# Fitting a nanobody to a helix and a glycine-rich loop

The binder covers a helix that offers small and greasy side chains interspersed with charged ones, together with a neighboring strand and its glycine-rich loop. This surface belongs to a YbjN domain-containing protein from Streptomyces; the binder is a nanobody. Each effect on binding described here rests on a calculated score of the interface, not on an experiment, and the structures are modelled too.

Target sequence: MRACPGRRPREVATSATTRFEALLRDYQTPEVVEGVLAVLRVWEGQDGHHVYGKGNETSCFPTMEVGGPSESRAVWQIAIYPVSGTVEVVFQHLKRRPPFDDEPLRRALMDRFNTVDGIDLAEAKLDLRPSFPLEAFAGHGEDIRAVLEWFVHEVALAEARRPFDEDSVQAAF

Starting nanobody sequence: EVQLVESGGGVVQPGGSLRLSCVASRINTKNFYNAWYRQTPGNQRDWLATIFNDELEEYADSVKGRFTVSRDNAKNTVYLQMNSLRPEDTALYYCRDVLRSYWGQGTLVTVSS

Computed backbone of the complex, before any changes:
Amino acid sequence: MRACPGRRPREVATSATTRFEALLRDYQTPEVVEGVLAVLRVWEGQDGHHVYGKGNETSCFPTMEVGGPSESRAVWQIAIYPVSGTVEVVFQHLKRRPPFDDEPLRRALMDRFNTVDGIDLAEAKLDLRPSFPLEAFAGHGEDIRAVLEWFVHEVALAEARRPFDEDSVQAAF
Amino acid sequence: EVQLVESGGGVVQPGGSLRLSCVASRINTKNFYNAWYRQTPGNQRDWLATIFNDELEEYADSVKGRFTVSRDNAKNTVYLQMNSLRPEDTALYYCRDVLRSYWGQGTLVTVSS
């Protein structure tokens, strides 16, 4: 089981970032390295950040914070493994929280990944952590970005539609 | 800290139109997922519309075709254009930065003759 590291400012977290990139460069081709980092840069440009695992392969989780100051939650959908050269889709974690606790929506995420050339996630693993080659991630960055954007849109829509407690508004009327 | 300020509320006759504005200050980010809500006394806040960074829009069934959300990123402003207003649209209207869950103070819309 892999622990999710704590949140930290991007500027002071460069040691884990440096280790991830070094492993990526050591084990992957320059083309794969460039493709991976390009997608991660786009993610940062959408106010995302990266959380790094503490395991042997300093994995990378493109992550976004959702919710207010009292209930902020980190959301992510993939884990990137620089040594083994794989990307996991973390359905096992997604199924435990809205909106992807909804199986049809989780299946839609799997189907969207499976439209990308080189990705073929098995339906039997819809509740697990199926993986695909890092080459597919790196080589189809625009398609991957579209899947990641769709994921964020669904999370944001679910949060927007979430019921809220009543507030007193009688004074305004 | 983020501040959202709604404006544009007022009194309008049935069938009329209003455009609400939500100006975000102290946001230094390009990702700005906004939603509009309304609330009447004794009721929950009702979600009305959401606009995403890529300008994809989602609407509640109750306002589809009458309300339009839009955005001007250069001004950090989101708009809610409300057309064909009805008395049941009378409410306090709020905007929200969805991902960070910041709310504005609300702007009152009254639809009455």

Numbering runs sequentially along each chain. In the starting model, the nanobody's Tyr33, Trp47, Phe52 and Val98 lay along the target helix from Val152 to Arg161. Its Arg96 paired with the target's Glu159, and Ser101 sat against the target's Gly67.

## Asp54 to Lys and Leu99 to Arg

In CDR2, Asp54 sat near the target's Glu149, a like charge. In CDR3, Leu99 packed on the target's Val66 and Ala156, while its backbone hydrogen-bonded to that of Gly67.

The pair was predicted to be advantageous, and both mutations entered the parent sequence. Lys54 formed a salt bridge with Glu149. The side chain of Arg99 hydrogen-bonded to the backbone of Gln46 and Asp47 and packed on Met64, while its backbone now bonded to both Gly67 and Gly68. Replacing a repulsion with an attraction probably helped, but the binder also shifted, and the two effects were not separated.

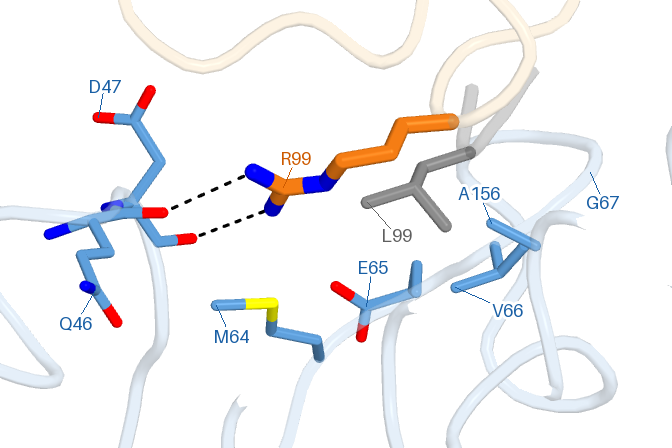
Leu99 to Arg, with the old side chain in gray, the new one in orange and target residues including Gln46, Asp47, Met64 and Gly67 in blue. Throughout, dashed lines are the polar contacts of just the one model drawn; the text goes by what most predictions agree on, which may be fewer bonds.

## Phe52 to Leu and Asn53 to Thr

Phe52 packed on the target's His153, Ala156 and Leu157. Its neighbor Asn53 only grazed Glu149 and His153.

This round was predicted to be tolerated, with binding about level, so the parent sequence stayed as it was. Leu52 still packed on His153 and Leu157, and Thr53 touched as little as Asn53 had. Leucine is smaller than phenylalanine but still greasy, which may be why little changed.

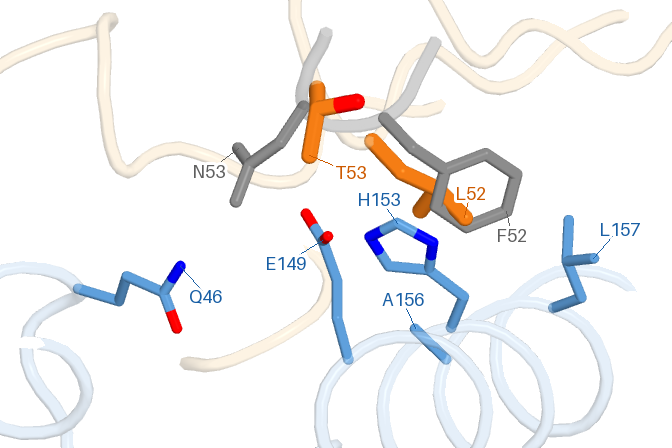
Phe52 to Leu and Asn53 to Thr, near the target's Glu149, His153, Ala156 and Leu157.

## Phe32 to Lys and Ser101 to Asn

Phe32, in CDR1, had no steady contact with the target. Ser101, in CDR3, packed on Gly67.

Together these mutations were predicted to be severely damaging, and neither was kept. Lys32 also found no steady partner, and Asn101 still packed on Gly67. Nearby, the binder's Asn31 lost its contacts with Asp47. Asparagine is larger than serine and may have crowded the glycine loop, though this round could not isolate it.

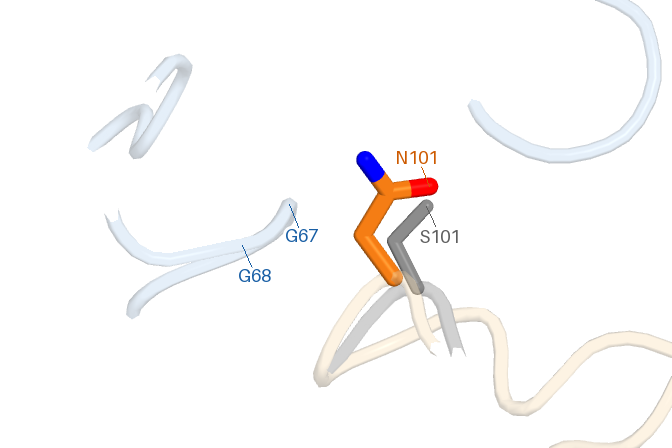
Ser101 to Asn, beside the target's Gly67 and Gly68.

## Asn31 to Leu and Phe52 to His

The side chain of Asn31 hydrogen-bonded to the backbone of Gly45 and to Asp47, and packed on Gln46 and Asp47. Phe52 held its place on His153, Ala156 and Leu157.

The combination was predicted to be damaging, so the parent sequence was retained. Leu31 packed instead on Gln46, Met64, Glu149 and Val152, while His52 made no steady contact. Leucine's side chain cannot hydrogen-bond, which may account for part of the loss.

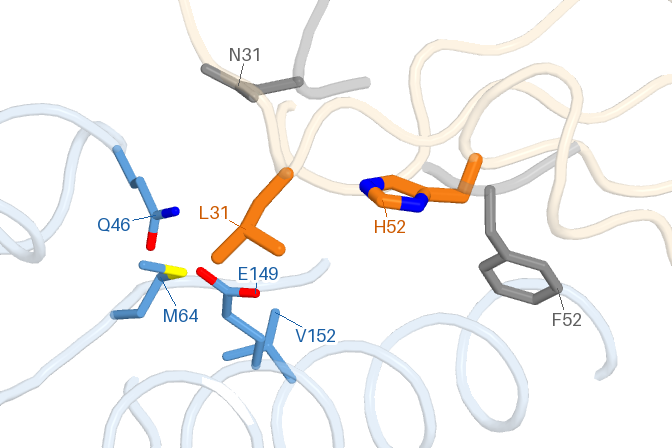
Asn31 to Leu and Phe52 to His, with the old binder laid onto the new pose, near the target's Gln46, Met64, Glu149 and Val152.

## Phe52 to Met, Arg96 to Tyr, Arg100 to His and Ser101 to Asn

Phe52 and Ser101 made the contacts already described. Arg96 formed a salt bridge with Glu159 and packed on Phe164, despite the like charge of Arg162 nearby. Arg100 formed a salt bridge with Asp47.

A heavily damaging effect was predicted, and all four mutations were dropped. Met52 packed on Glu149 and His153, Tyr96 on Ala160 and Asn101 on Gly67, while His100 only brushed the glycines. The binder also shifted. The loss of two salt bridges is a likely contributor, but no single mutation can be blamed.

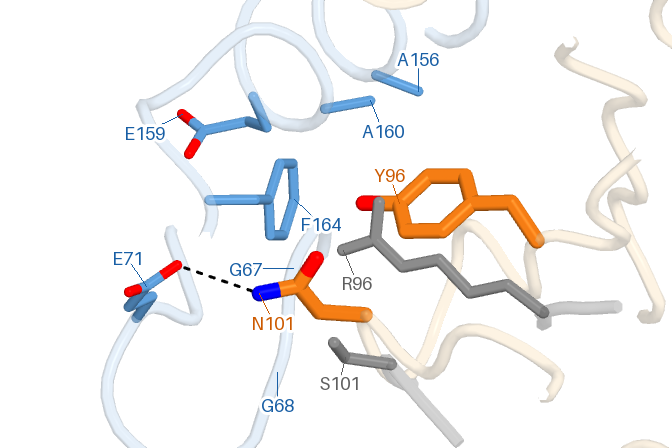
Arg96 to Tyr and Ser101 to Asn, near the target's Gly67, Ala156, Glu159, Ala160 and Phe164.

## Tyr33 to Asn and Arg99 to Lys

Tyr33 packed on Val152, His153 and Ala156 and hydrogen-bonded to His153. Arg99 kept the contacts it gained on arrival.

The prediction was again strongly damaging, leaving the parent sequence unchanged. Asn33 only skimmed Ala156. Lys99 formed a salt bridge with Asp47 and kept its backbone bonds to both glycines, but lost Gln46 and Met64. Asparagine has no aromatic ring to cover the helix, a plausible reason for part of the drop.

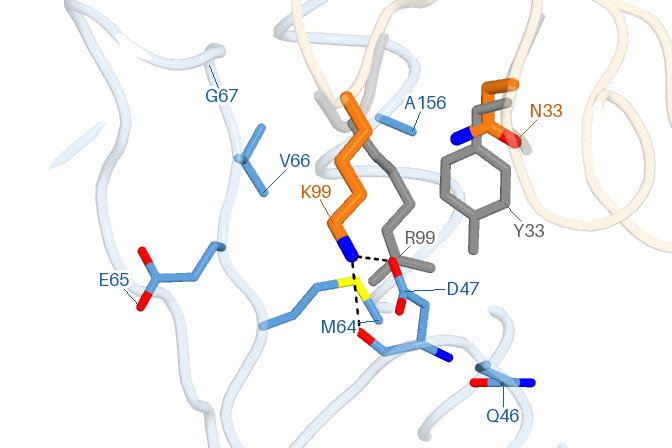
Arg99 to Lys and Tyr33 to Asn, near the target's Gln46, Asp47, Met64, Gly67 and Ala156.

## Asn53 to Arg, Leu56 to Lys, Arg99 to Lys and Ser101 to Thr

Leu56, in CDR2, packed on His153. Asn53 barely met the target, whereas Arg99 and Ser101 were both in close contact with it.

Predicted binding fell sharply, and the set was not carried forward. Arg53 gained a salt bridge with Glu149, and Lys99 gained one with Asp47. Thr101 packed on Gly67 and Glu71, but Lys56 merely grazed His153. Elsewhere, Arg96 lost its salt bridge with Glu159, which may have outweighed the gains.

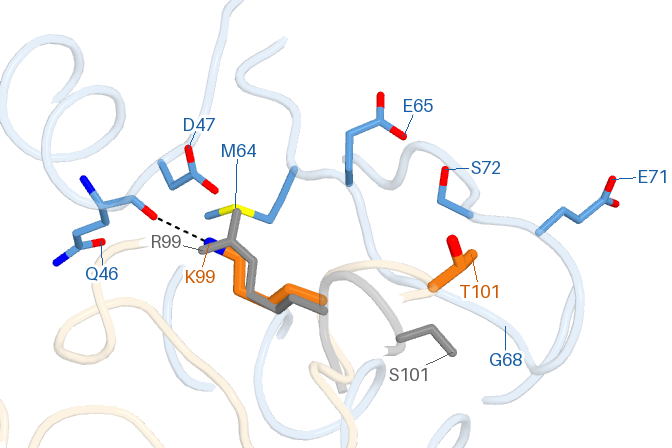
Arg99 to Lys and Ser101 to Thr, near the target's Gln46, Asp47, Met64, Gly68 and Glu71.

## Leu56 to Gln and Ser101 to Gln

Leu56 rested on His153, and Ser101 on Gly67.

This pair, too, was predicted to be severely damaging, and it was set aside. Gln101 packed on both glycines, and its side chain hydrogen-bonded to the backbone of Gly68 and Glu71. Gln56 hardly reached His153. The added bonds at 101 do not explain the result; the exchange of a greasy side chain for a polar one at 56 might.

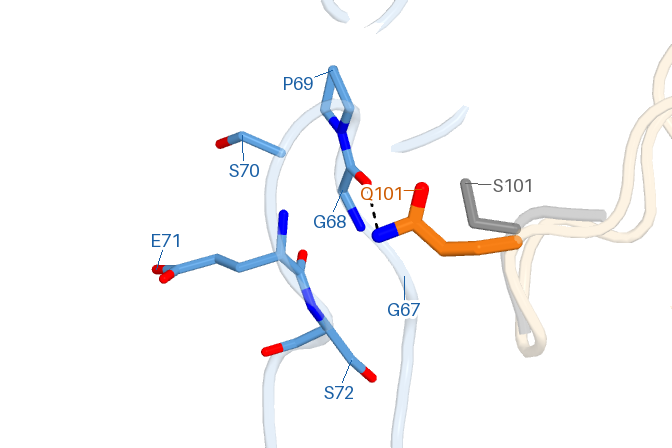
Ser101 to Gln, near the target's Gly67, Gly68, Ser70 and Glu71.

## Tyr33 to Leu and Ser101 to Val

Tyr33 still packed on the helix and bonded to His153, with Ser101 against Gly67.

The outcome was predicted to be highly damaging, so the parent sequence stood. Leu33 kept only His153, and Val101 packed on Gly67, Ser70 and Glu71. The binder shifted, and Asn31 lost its bonds to Gly45 and Asp47. Leucine lacks tyrosine's ring and hydroxyl, which probably contributed.

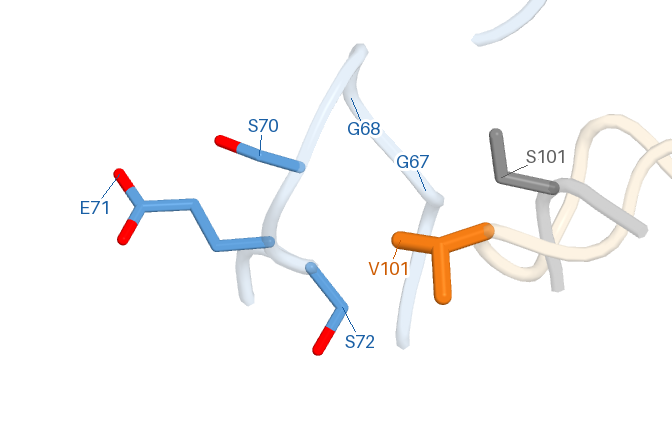
Ser101 to Val, near the target's Gly67, Gly68, Ser70 and Glu71.

## Phe52 to Gln and Ser101 to Ile

Phe52 covered His153, Ala156 and Leu157, and Ser101 touched Gly67.

A large loss was predicted, and neither mutation was adopted. The model did not place this variant reliably, so its new contacts cannot be read. Polar glutamine is probably a poor match for the greasy patch at 52, but isoleucine at 101 may have mattered as much.

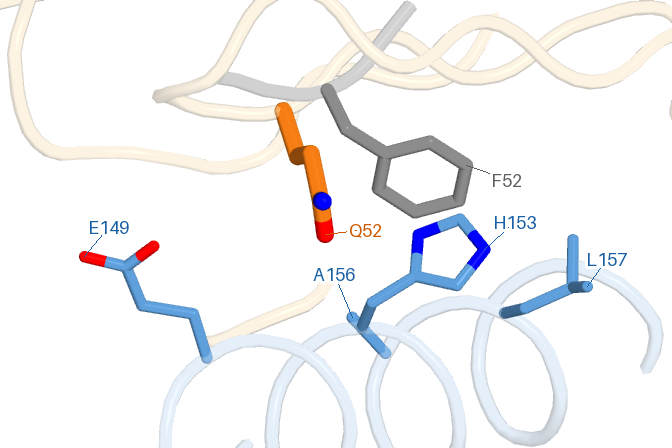
Phe52 to Gln, near the target's Glu149, His153, Ala156 and Leu157.

## Phe52 to Ala, Val98 to Ile, Arg100 to Tyr and Ser101 to Arg

Val98 packed on Ala156, Glu159 and Ala160, and its backbone hydrogen-bonded to that of Gly67. Phe52, Arg100 and Ser101 were in their usual places.

The set was predicted to be very damaging and was discarded. Ile98 preserved every contact of Val98. Arg101 formed a salt bridge with Glu159 but lay near the like-charged Arg162; Ala52 and Tyr100 barely touched the target. The binder shifted as well. Alanine is probably too small to fill the patch at 52, though the mutations were not separated.

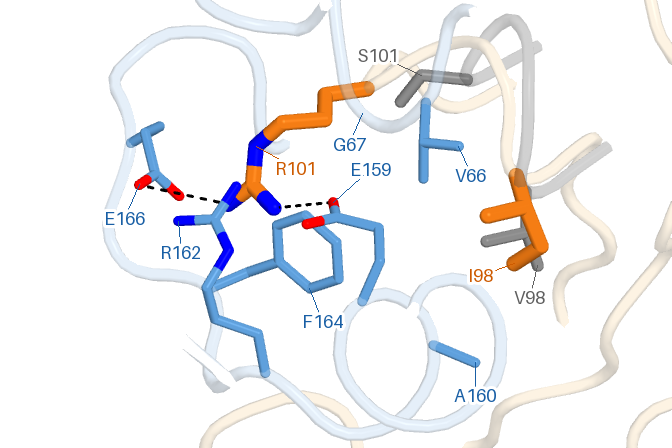
Val98 to Ile and Ser101 to Arg, near the target's Gly67, Glu159, Ala160, Arg162 and Phe164.

## Asn31 to Ser, Phe52 to Met, Leu56 to Pro and Val98 to Thr

Asn31 bonded to Gly45 and Asp47, Phe52 and Leu56 packed on the helix, and Val98 joined the helix to the glycine loop.

Predicted binding dropped steeply, and the parent sequence held. With no dependable placement, the new contacts are unknown. Threonine is more polar than valine and may suit the space beside Ala156 and Ala160 less well, but any of the four could be responsible.

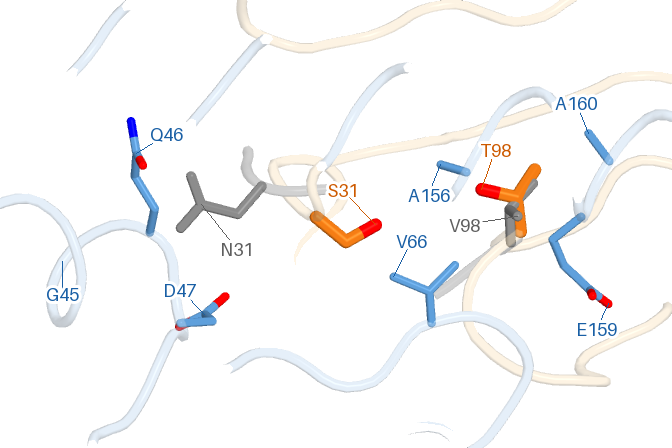
Val98 to Thr and Asn31 to Ser, with the variant laid onto the earlier design's pose, near the target's Gly45, Gln46, Asp47, Ala156 and Glu159.

## Phe32 to Lys, Phe52 to Leu, Asn53 to Thr and Val98 to Ile

Phe32 had no steady target contact and Asn53 only a faint one. Phe52 and Val98 both packed on the helix.

This combination was predicted to be advantageous, and all four mutations joined the parent sequence. Leu52 and Ile98 kept the contacts of the residues they replaced, while Lys32 still touched nothing steadily. Arg99 gained a side-chain hydrogen bond to the backbone of Glu65, although Asn31 lost its bonds to Gly45 and Asp47. The mutations at 52 and 53 had been neutral as a pair, so the gain may come from 32, 98 or the combination; the contacts do not settle it.

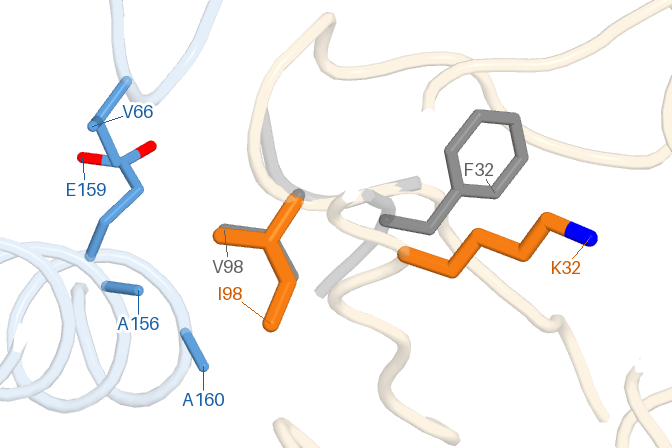
Val98 to Ile and Phe32 to Lys, near the target's Val66, Ala156, Glu159 and Ala160.

## Leu52 to Glu and Arg100 to Ser

Leu52 now packed on His153, Ala156 and Leu157, and Arg100 kept its salt bridge with Asp47.

The pair was predicted to be profoundly damaging, and the parent sequence remained in place. Neither Glu52 nor Ser100 made a steady contact, and Arg99 lost its backbone bond to Gly68. A charged side chain is poorly suited to a greasy patch, and that may be part of the cause.

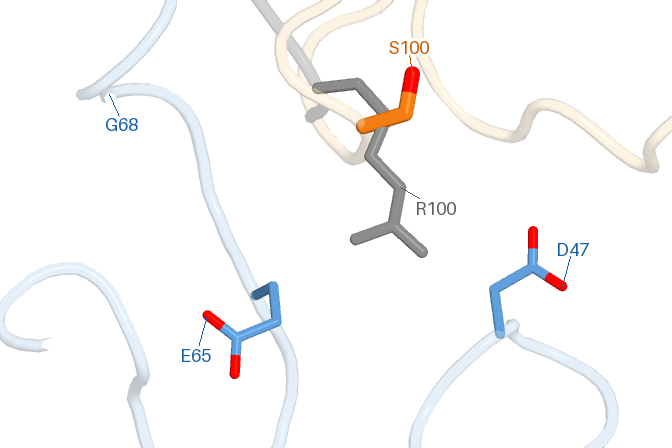
Arg100 to Ser, near the target's Asp47, Glu65 and Gly68.

## Thr29 to His, Thr50 to Arg, Arg99 to Tyr and Arg100 to Thr

Thr29 had no steady contact, and Thr50 packed on Leu157. Arg99 formed a salt bridge with Asp47, bonded to the backbone of Asp47 and Glu65, packed on Met64 and paired with both glycines. Arg100 also formed a salt bridge with Asp47.

Binding was predicted to suffer badly, and none of the four was kept. The variant had no trustworthy placement. Two positive charges facing Asp47 were removed, a likely but unisolated cause.

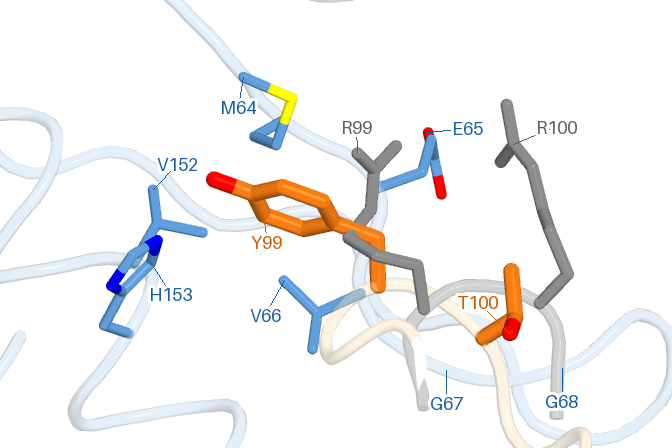
Arg99 to Tyr and Arg100 to Thr, near the target's Met64, Glu65, Gly67, Gly68 and His153.

## The best design

The best design was the parent sequence that emerged from the round with Phe32 to Lys and Val98 to Ile. It also carries Leu52, Thr53, Lys54 and Arg99, and is predicted to bind far better than the starting nanobody.

Final nanobody sequence: EVQLVESGGGVVQPGGSLRLSCVASRINTKNKYNAWYRQTPGNQRDWLATILTKELEEYADSVKGRFTVSRDNAKNTVYLQMNSLRPEDTALYYCRDIRRSYWGQGTLVTVSS

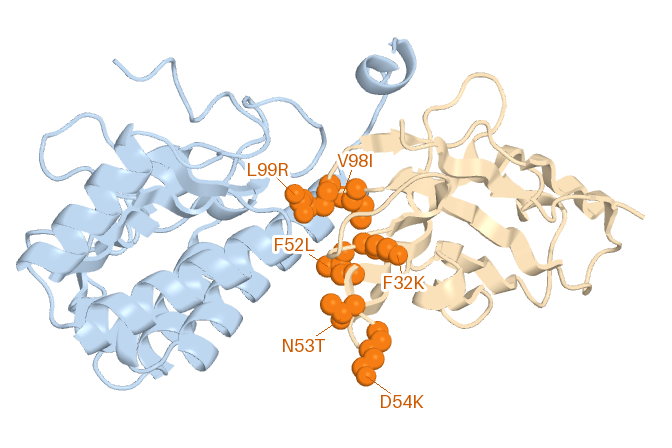
The whole final complex, with the target in pale blue, the binder in pale orange and the side chains that differ from the start as orange spheres.

## What this target wants from a binder

The predictions favor a greasy center flanked by positive charge. Along the target helix, position 52 favors leucine or phenylalanine; every round that placed a polar, charged or very small residue there lost ground. Position 98 suits valine or isoleucine, Leu56 appears worth keeping, and Tyr33 seems valuable for its ring and its bond to His153.

Near Asp47, the predictions favor arginine at both 99 and 100. Lysine at 99 still reached Asp47, yet both rounds containing it fared badly. Arg96 is best left to pair with Glu159. Lys54 arrived in a favorable round, but its salt bridge with Glu149 is not among the final model's steady contacts, so its share is uncertain.

At 101, small serine is favored beside Gly67: every round with a larger replacement was strongly unfavorable, even when that residue added contacts. Most of these lessons come from mutations made together, so they are leanings rather than rules. What to avoid is clearer: bulk at 101, polarity or charge at 52, and the loss of the arginines that face the target's acidic residues.